Client: The target is a lipocalin family protein from Aureivirga, or possibly one domain of it: MKNLFKLLVLIILFTGCSSDDDSNEILDTPPPFSIINTWVVDSQVDGGEEIALNDCNSKYSMEVRGDNTCTVNRYLKNGEGDCINYTSELKWKQNNDGQFHFESDDGYFHAEGILIEDVLFVILFYENEFRRYKMVLN

The starting design is a 63-residue minibinder: MERRRLFMARLFASLAADLDPEEEEEFARFFREFVESGDNSDEAWERFLEFAREVVRRRRARR

Here is the predicted structure of the unmutated complex.
Amino acid sequence: MKNLFKLLVLIILFTGCSSDDDSNEILDTPPPFSIINTWVVDSQVDGGEEIALNDCNSKYSMEVRGDNTCTVNRYLKNGEGDCINYTSELKWKQNNDGQFHFESDDGYFHAEGILIEDVLFVILFYENEFRRYKMVLN
Amino acid sequence: MERRRLFMARLFASLAADLDPEEEEEFARFFREFVESGDNSDEAWERFLEFAREVVRRRRARR
């Protein structure tokens, strides 16, 4: 009886002193967001100004997958006003500075990404031109 | 370390339409502090990243 009571008191004190378990404080930090998601365009930025999207190009998306592949879906109006999907297949990696790089096998199409919270800031490079997009989760 | 400076510049260019004047001034201070450290202060870098996260969180809360 006495030894069991002393053990229970010790267990209670030990349980109450779990504050030196650093993992509990680490668990209060939200987990980092992942690039592996389907991203949809929220806005385009050009020259420090947000550019309004139309009902076609607003459907632009990037599907980033865990096998280091990415499908980019672009949506452009043709000469008849139809909204046409163009699909590109890219590979991606994360650089040591935390930036993401996306590139097609032929190098024709590439992108750089910065993930901050649940927003993916993307710069798409095509020839000697580039476009900046703010991408959000679908 | 020039890669971190490029990261900051790219992020500023992408955020510029979203920043209010006080946030632009804060961004400029974080950029200056990092550059003055010779692009070499991990503490300055982490403070910048937390500022960037806070800007994104503020915008999400407004939507």

What is the site like?

Consultant: It lies mostly on strands, where the target's Ile114, Ile116, Phe121 and Ile123 form a hydrophobic patch bordered by charged residues. The binder meets it with its first and third helices. Every structure and binding effect here is computed, not measured.

Client: What does the opening round do, with asparagine in place of the binder's Val56?

Consultant: It is predicted to destabilize the complex severely. Val56, on the third helix, rests against the target's Ile116, Glu117, Val119 and Phe121; with asparagine, no reliable binding arrangement emerges. Burying a polar amide among mostly hydrophobic groups is probably costly.

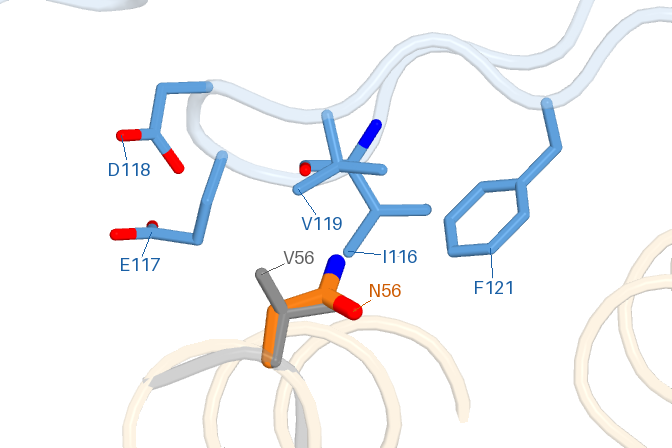
Asparagine in place of Val56 near target Ile116, Val119 and Phe121, with the old side chain gray, the new orange and target residues blue. The close-ups each come from a single predicted structure, whose polar contacts are dashed; a bond that most other predictions lack is treated as absent in the text.

Client: And tryptophan in place of Phe7, on the first helix?

Consultant: Predicted binding is stronger. Phenylalanine touches the target's Gln99, Ile114 and Ile116; tryptophan gives up Ile116 but reaches Glu112 and Gly113. Its broader ring plausibly suits the space over a glycine, which has no side chain. The binder's Arg4 also gains a salt bridge to target Asp97, while Arg10 loses its hydrogen bond to target Gln99. This becomes the current lead.

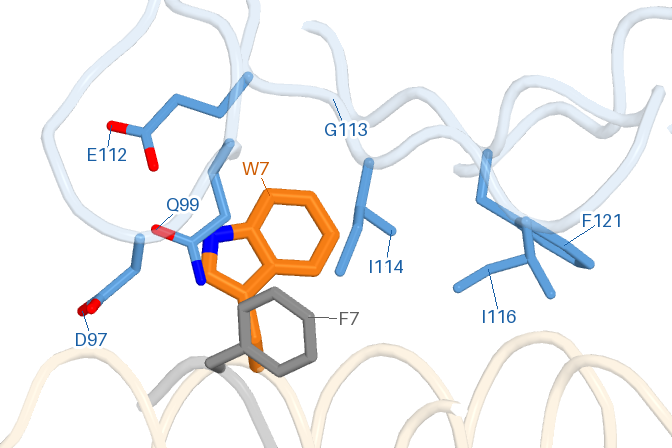
Tryptophan in place of Phe7, with target Gln99, Glu112, Gly113 and Ile114.

Client: What about tyrosine in place of Leu11, with aspartate in place of Ser14?

Consultant: The modelled interface deteriorates sharply. Both first-helix residues touch the target's Phe121, and Leu11 also covers Ile114 and Ile116. The variant has no dependable placement. Extra bulk or a charge against this patch could be responsible.

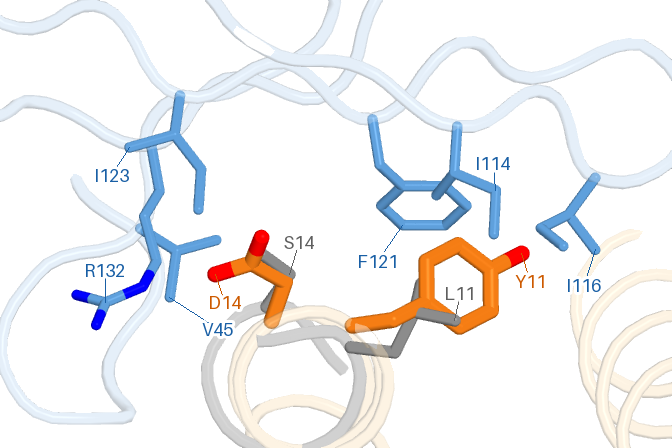
Tyrosine in place of Leu11 and aspartate in place of Ser14, near target Ile114, Ile116 and Phe121.

Client: Valine in place of Ser14, and tyrosine in place of Ala16?

Consultant: Predicted binding is weaker. Valine keeps the target's Phe121 and adds Arg132, but tyrosine, further along the helix, loses alanine's contact with target Gly48 and finds no lasting partner. Neither substitution can be blamed individually.

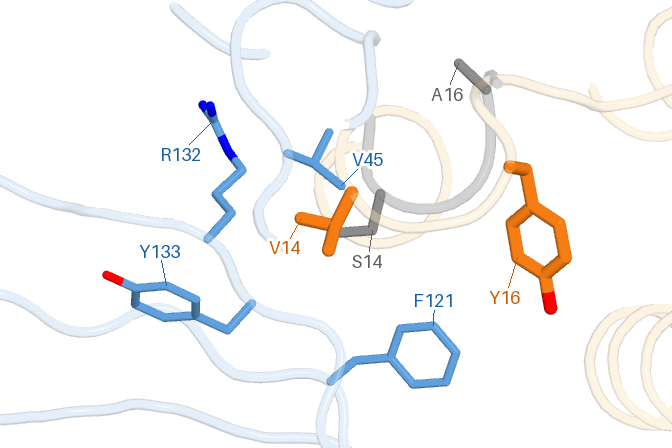
Valine in place of Ser14 and tyrosine in place of Ala16, with target Phe121 and Arg132.

Client: How does tyrosine in place of Leu11 fare alone?

Consultant: It is predicted to destabilize the complex greatly. The binder sits differently: tyrosine keeps the target's Phe121 but trades Ile114 and Ile116 for Val45, Arg132 and hydrogen bonds to the backbone of Tyr133 and Lys134. The ring apparently fits leucine's space poorly, and the new bonds do not compensate.

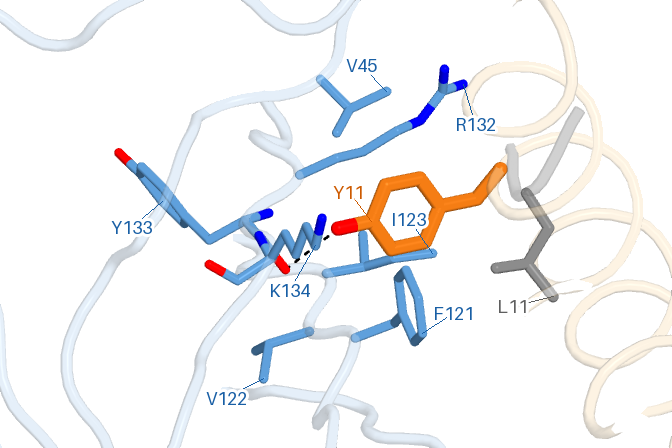
Tyrosine in place of Leu11, with target Val45, Phe121, Tyr133 and Lys134.

Client: Leucine in place of Glu46, on the third helix?

Consultant: The modelled interface deteriorates. Neither side chain makes persistent contact with the target, so the contacts do not explain this.

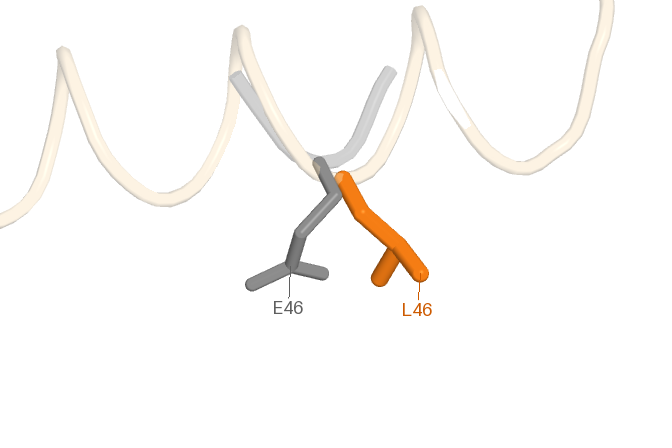
Leucine in place of Glu46, with no target residue close enough to draw.

Client: Suppose we have tyrosine in place of Arg3 and methionine in place of Leu11?

Consultant: The pair is predicted to destabilize the complex. Near the start of the first helix, Arg3 only grazes the target's Asn95, Asp97 and Gln99, and tyrosine holds no contact. Methionine keeps target Phe121 but exchanges Ile114 and Ile116 for Ile123 as the binder reorients. Hydrophobicity alone may not be enough at position 11.

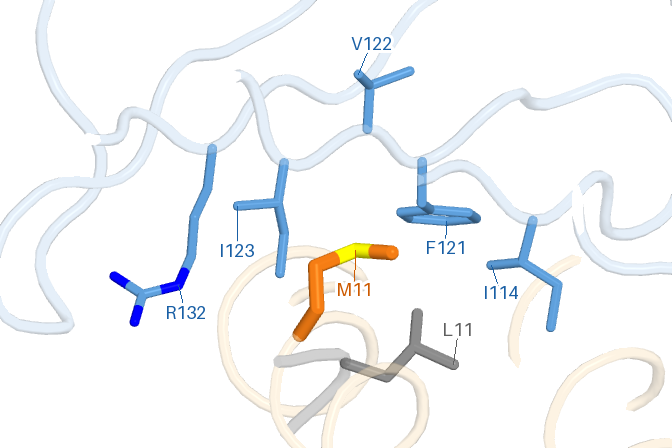
Methionine in place of Leu11, with target Ile114, Phe121 and Ile123.

Client: Next, isoleucine in place of Ser14 and proline in place of Ala17?

Consultant: The modelled interface improves. Serine touches only the target's Phe121, whereas isoleucine also lies against Arg132 and Lys134, whose long carbon stems can accommodate a hydrophobic neighbor. Proline, late in the first helix, extends alanine's contact with target Glu49 to Val45, Gly48 and Glu50. The binder's Trp7 also reaches target Ile123. Either substitution could drive the gain, and both enter the current lead.

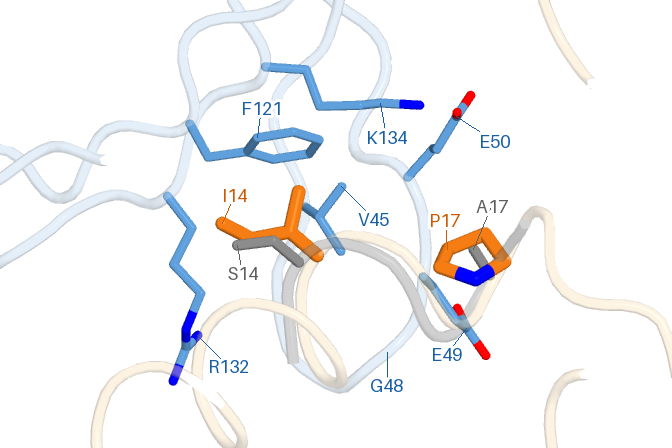
Isoleucine in place of Ser14 and proline in place of Ala17, with target Val45, Glu49, Phe121 and Arg132.

Client: On that background, what does tyrosine in place of Leu11 do?

Consultant: Predicted binding is weaker. Leucine now touches the target's Ile114 and Phe121. Tyrosine keeps Ile114, adds Ile116 and hydrogen-bonds to Gln99, but leaves Phe121. The binder shifts and its Trp7 loses target Gly113 and Ile123, suggesting that the larger ring disturbs neighboring packing.

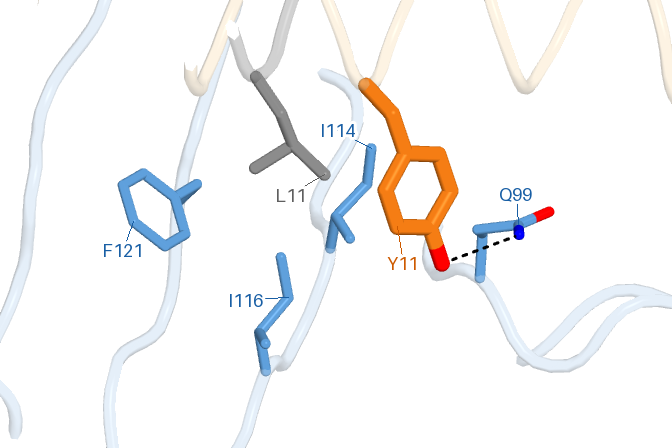
Tyrosine in place of Leu11, with target Gln99, Ile114, Ile116 and Phe121.

Client: And tyrosine in place of both Leu11 and Ile14?

Consultant: Predicted binding is much weaker. Tyr11 swaps the target's Ile114 for Val122, Ile123 and Arg132, hydrogen-bonding to the backbone of Val122 and Tyr133. Tyr14 merely brushes target Val45 and Arg132, giving up isoleucine's packing on Phe121 and Lys134. The binder moves, perhaps because rings a helical turn apart crowd this surface.

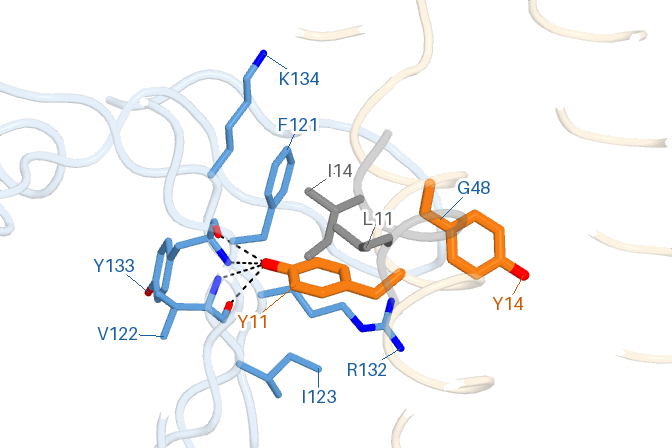
Tyrosine in place of Leu11 and Ile14, with target Phe121, Val122, Arg132 and Tyr133.

Client: What about arginine in place of Leu11?

Consultant: This is predicted to destabilize the complex drastically. Leucine's packing against the target's Ile114 and Phe121 gives way to no credible bound arrangement. A long, charged side chain probably cannot be buried on this patch.

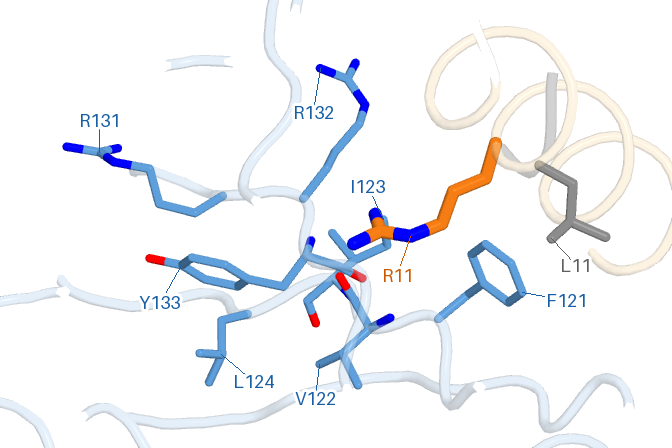
Arginine in place of Leu11, near target Phe121, Ile123 and Arg132.

Client: Arginine in place of Ile14, with isoleucine in place of Leu49?

Consultant: The modelled interface deteriorates badly, and the binder's placement becomes uncertain. Ile14 lies against the target's Phe121, Arg132 and Lys134, so arginine there may meet charge repulsion. Leu49, on the third helix, only skims target Ile114 and Ile116, but its substitution could contribute too.

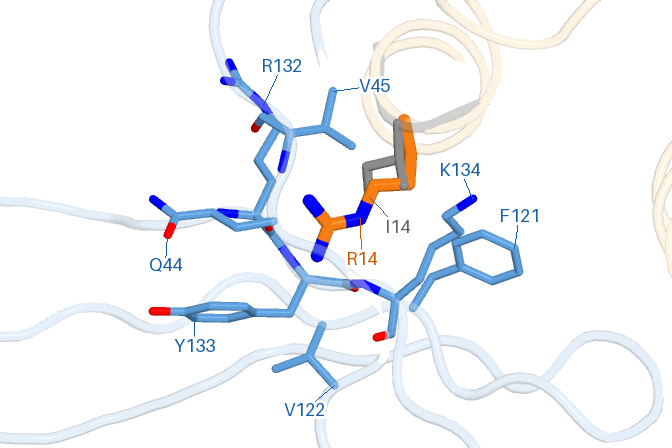
Arginine in place of Ile14, near target Phe121, Arg132 and Lys134.

Client: How about phenylalanine in place of Asp18 and isoleucine in place of Val56?

Consultant: Predicted binding is far weaker, with no trustworthy arrangement. Removing Asp18, late in the first helix, relieves a like-charge pairing with the target's Glu50 but sacrifices a salt bridge to Lys134. Isoleucine may also overfill valine's space by target Val119 and Phe121. Their effects cannot be separated.

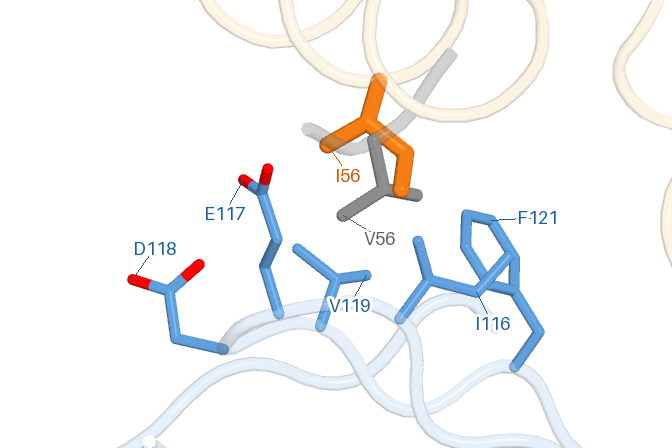
Isoleucine in place of Val56, with target Ile116, Val119 and Phe121.

Client: Leucine in place of Arg53, and tyrosine in place of Arg60?

Consultant: Together they are predicted to destabilize the complex heavily. On the third helix, Arg53 leans on the target's Ile116 and Glu117, while Arg60 forms salt bridges with Glu117 and Asp118. The variant finds no convincing position, plausibly because it loses positive charge facing this acidic loop.

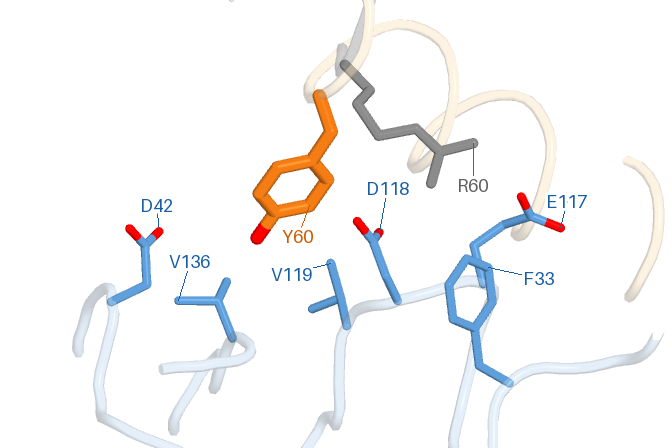
Tyrosine in place of Arg60, near target Glu117 and Asp118.

Client: Methionine in place of Leu11, with valine in place of Ile14?

Consultant: The modelled interface deteriorates greatly. Yet methionine keeps the target's Ile114 and Phe121 and adds Ile116, while valine retains Phe121, Arg132 and Lys134. The contacts leave this loss unexplained.

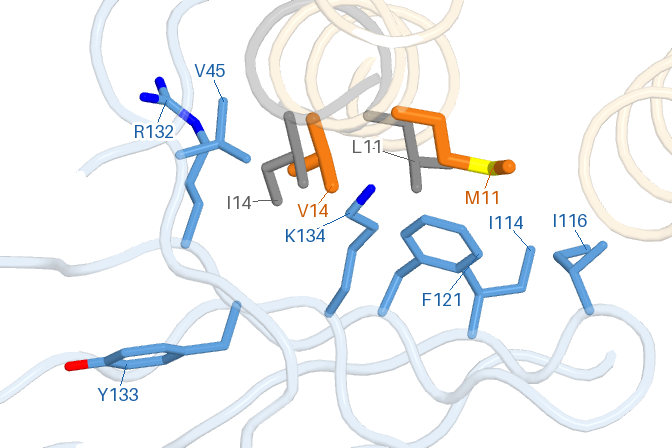
Methionine in place of Leu11 and valine in place of Ile14, with target Ile114, Phe121 and Arg132.

Client: What happens with methionine in place of Arg3 and serine in place of Arg10?

Consultant: The pair is predicted to stabilize the complex. Position 3 moves from the target's Gln99 to Glu112. Serine, in the middle of the first helix, forfeits arginine's salt bridge to target Glu112, but keeps Ile123 and hydrogen-bonds to Arg132. The binder shifts, bringing its Leu6 onto target Ile123, Phe125 and Phe130, although its Leu11 loses Ile114. A smaller, uncharged residue beside target Arg132 may permit that approach, but neither substitution is isolated. Both join the current lead.

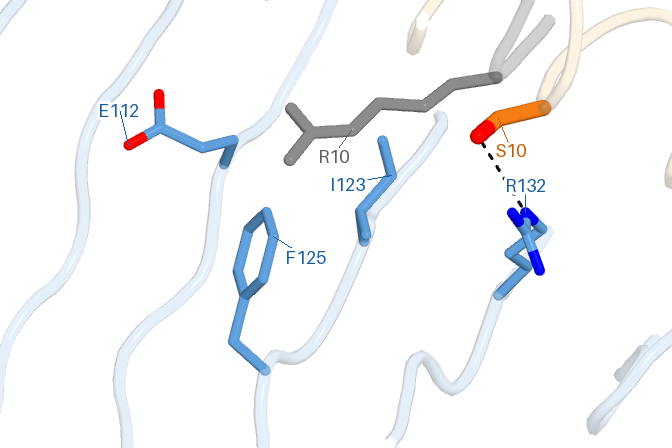
Serine in place of Arg10, with target Glu112, Ile123, Phe125 and Arg132.

Client: Now tyrosine in place of Leu11, with methionine in place of Ala52?

Consultant: Predicted binding is much weaker. Tyrosine keeps the target's Phe121 and adds Ile116, which position 52, on the third helix, touches before and after. As the binder shifts, its Trp45 loses target Ile114 and its Val56 loses Phe121. The added bulk may lever that helix away.

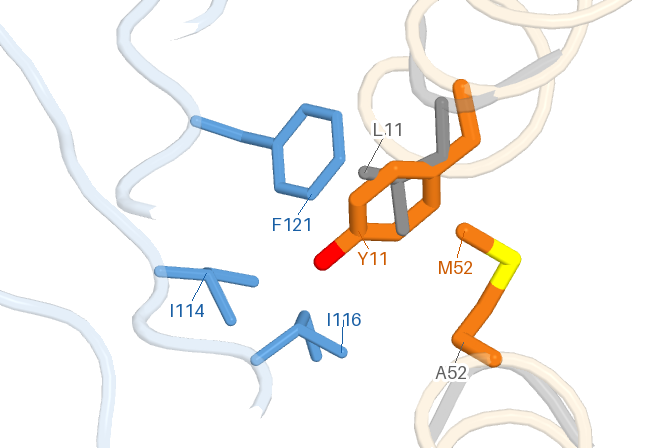
Tyrosine in place of Leu11 and methionine in place of Ala52, with target Ile114, Ile116 and Phe121.

Client: And tyrosine in place of Leu11, with alanine in place of Arg62?

Consultant: Again, the modelled interface deteriorates sharply. Tyrosine touches the target's Phe121 as leucine does, and position 62, near the binder's end, has no steady partner either way. The binder shifts; earlier rounds make tyrosine the suspect, though these contacts do not settle it.

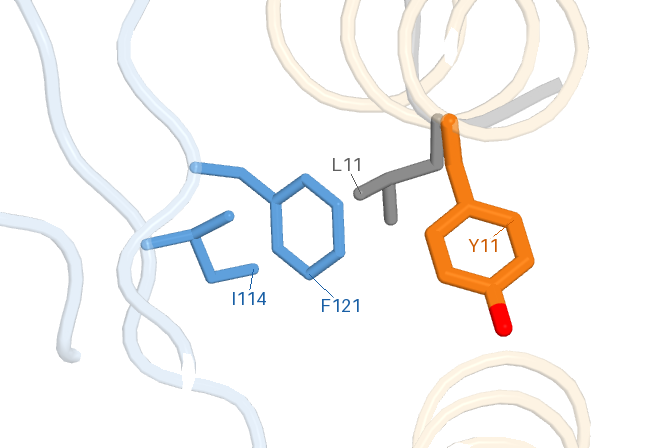
Tyrosine in place of Leu11, with target Ile114 and Phe121.

Client: Which design comes out best overall?

Consultant: The current lead, carrying Met3, Trp7, Ser10, Ile14 and Pro17. Its predicted binding is far stronger than the starting design's, and its interface is modelled with confidence. Its sequence is: MEMRRLWMASLFAILAPDLDPEEEEEFARFFREFVESGDNSDEAWERFLEFAREVVRRRRARR

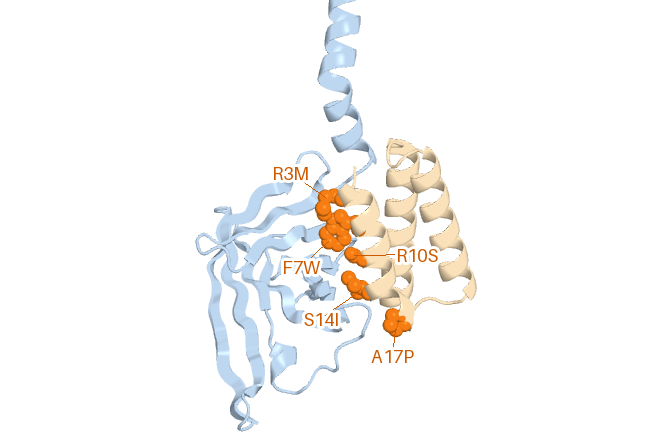
The final complex, with the target pale blue, the binder pale orange and side chains that differ from the start as orange spheres.

Client: So what does this target want from a binder?

Consultant: The predictions favor a closely fitted hydrophobic center with charged edges. Binder position 7 suits tryptophan, spanning the target's Glu112 to Ile114 and Phe121 to Ile123 and hydrogen-bonding to Gln99. Leu11, Ile14, Leu15 and Val56 gather around target Phe121, while Leu6 covers Phe125 and Phe130, and a small Ala52 meets Ile116. At the edges, they favor binder Ser10 beside target Arg132, Arg4 opposite Asp97, and Arg53, Arg57 and Arg60 facing the acidic loop at Glu117 and Asp118. Met3, Ser10, Ile14 and Pro17 are supported only as members of pairs, and Pro17 shows no steady contact in the final model.

The clearest things to avoid are tyrosine or arginine at binder position 11 and asparagine at 56. Paired substitutions also caution against methionine at 11, charged or aromatic residues at 14, and removing the third helix's arginines. In these models, extra hydrogen bonds do not make up for disturbed packing at the center.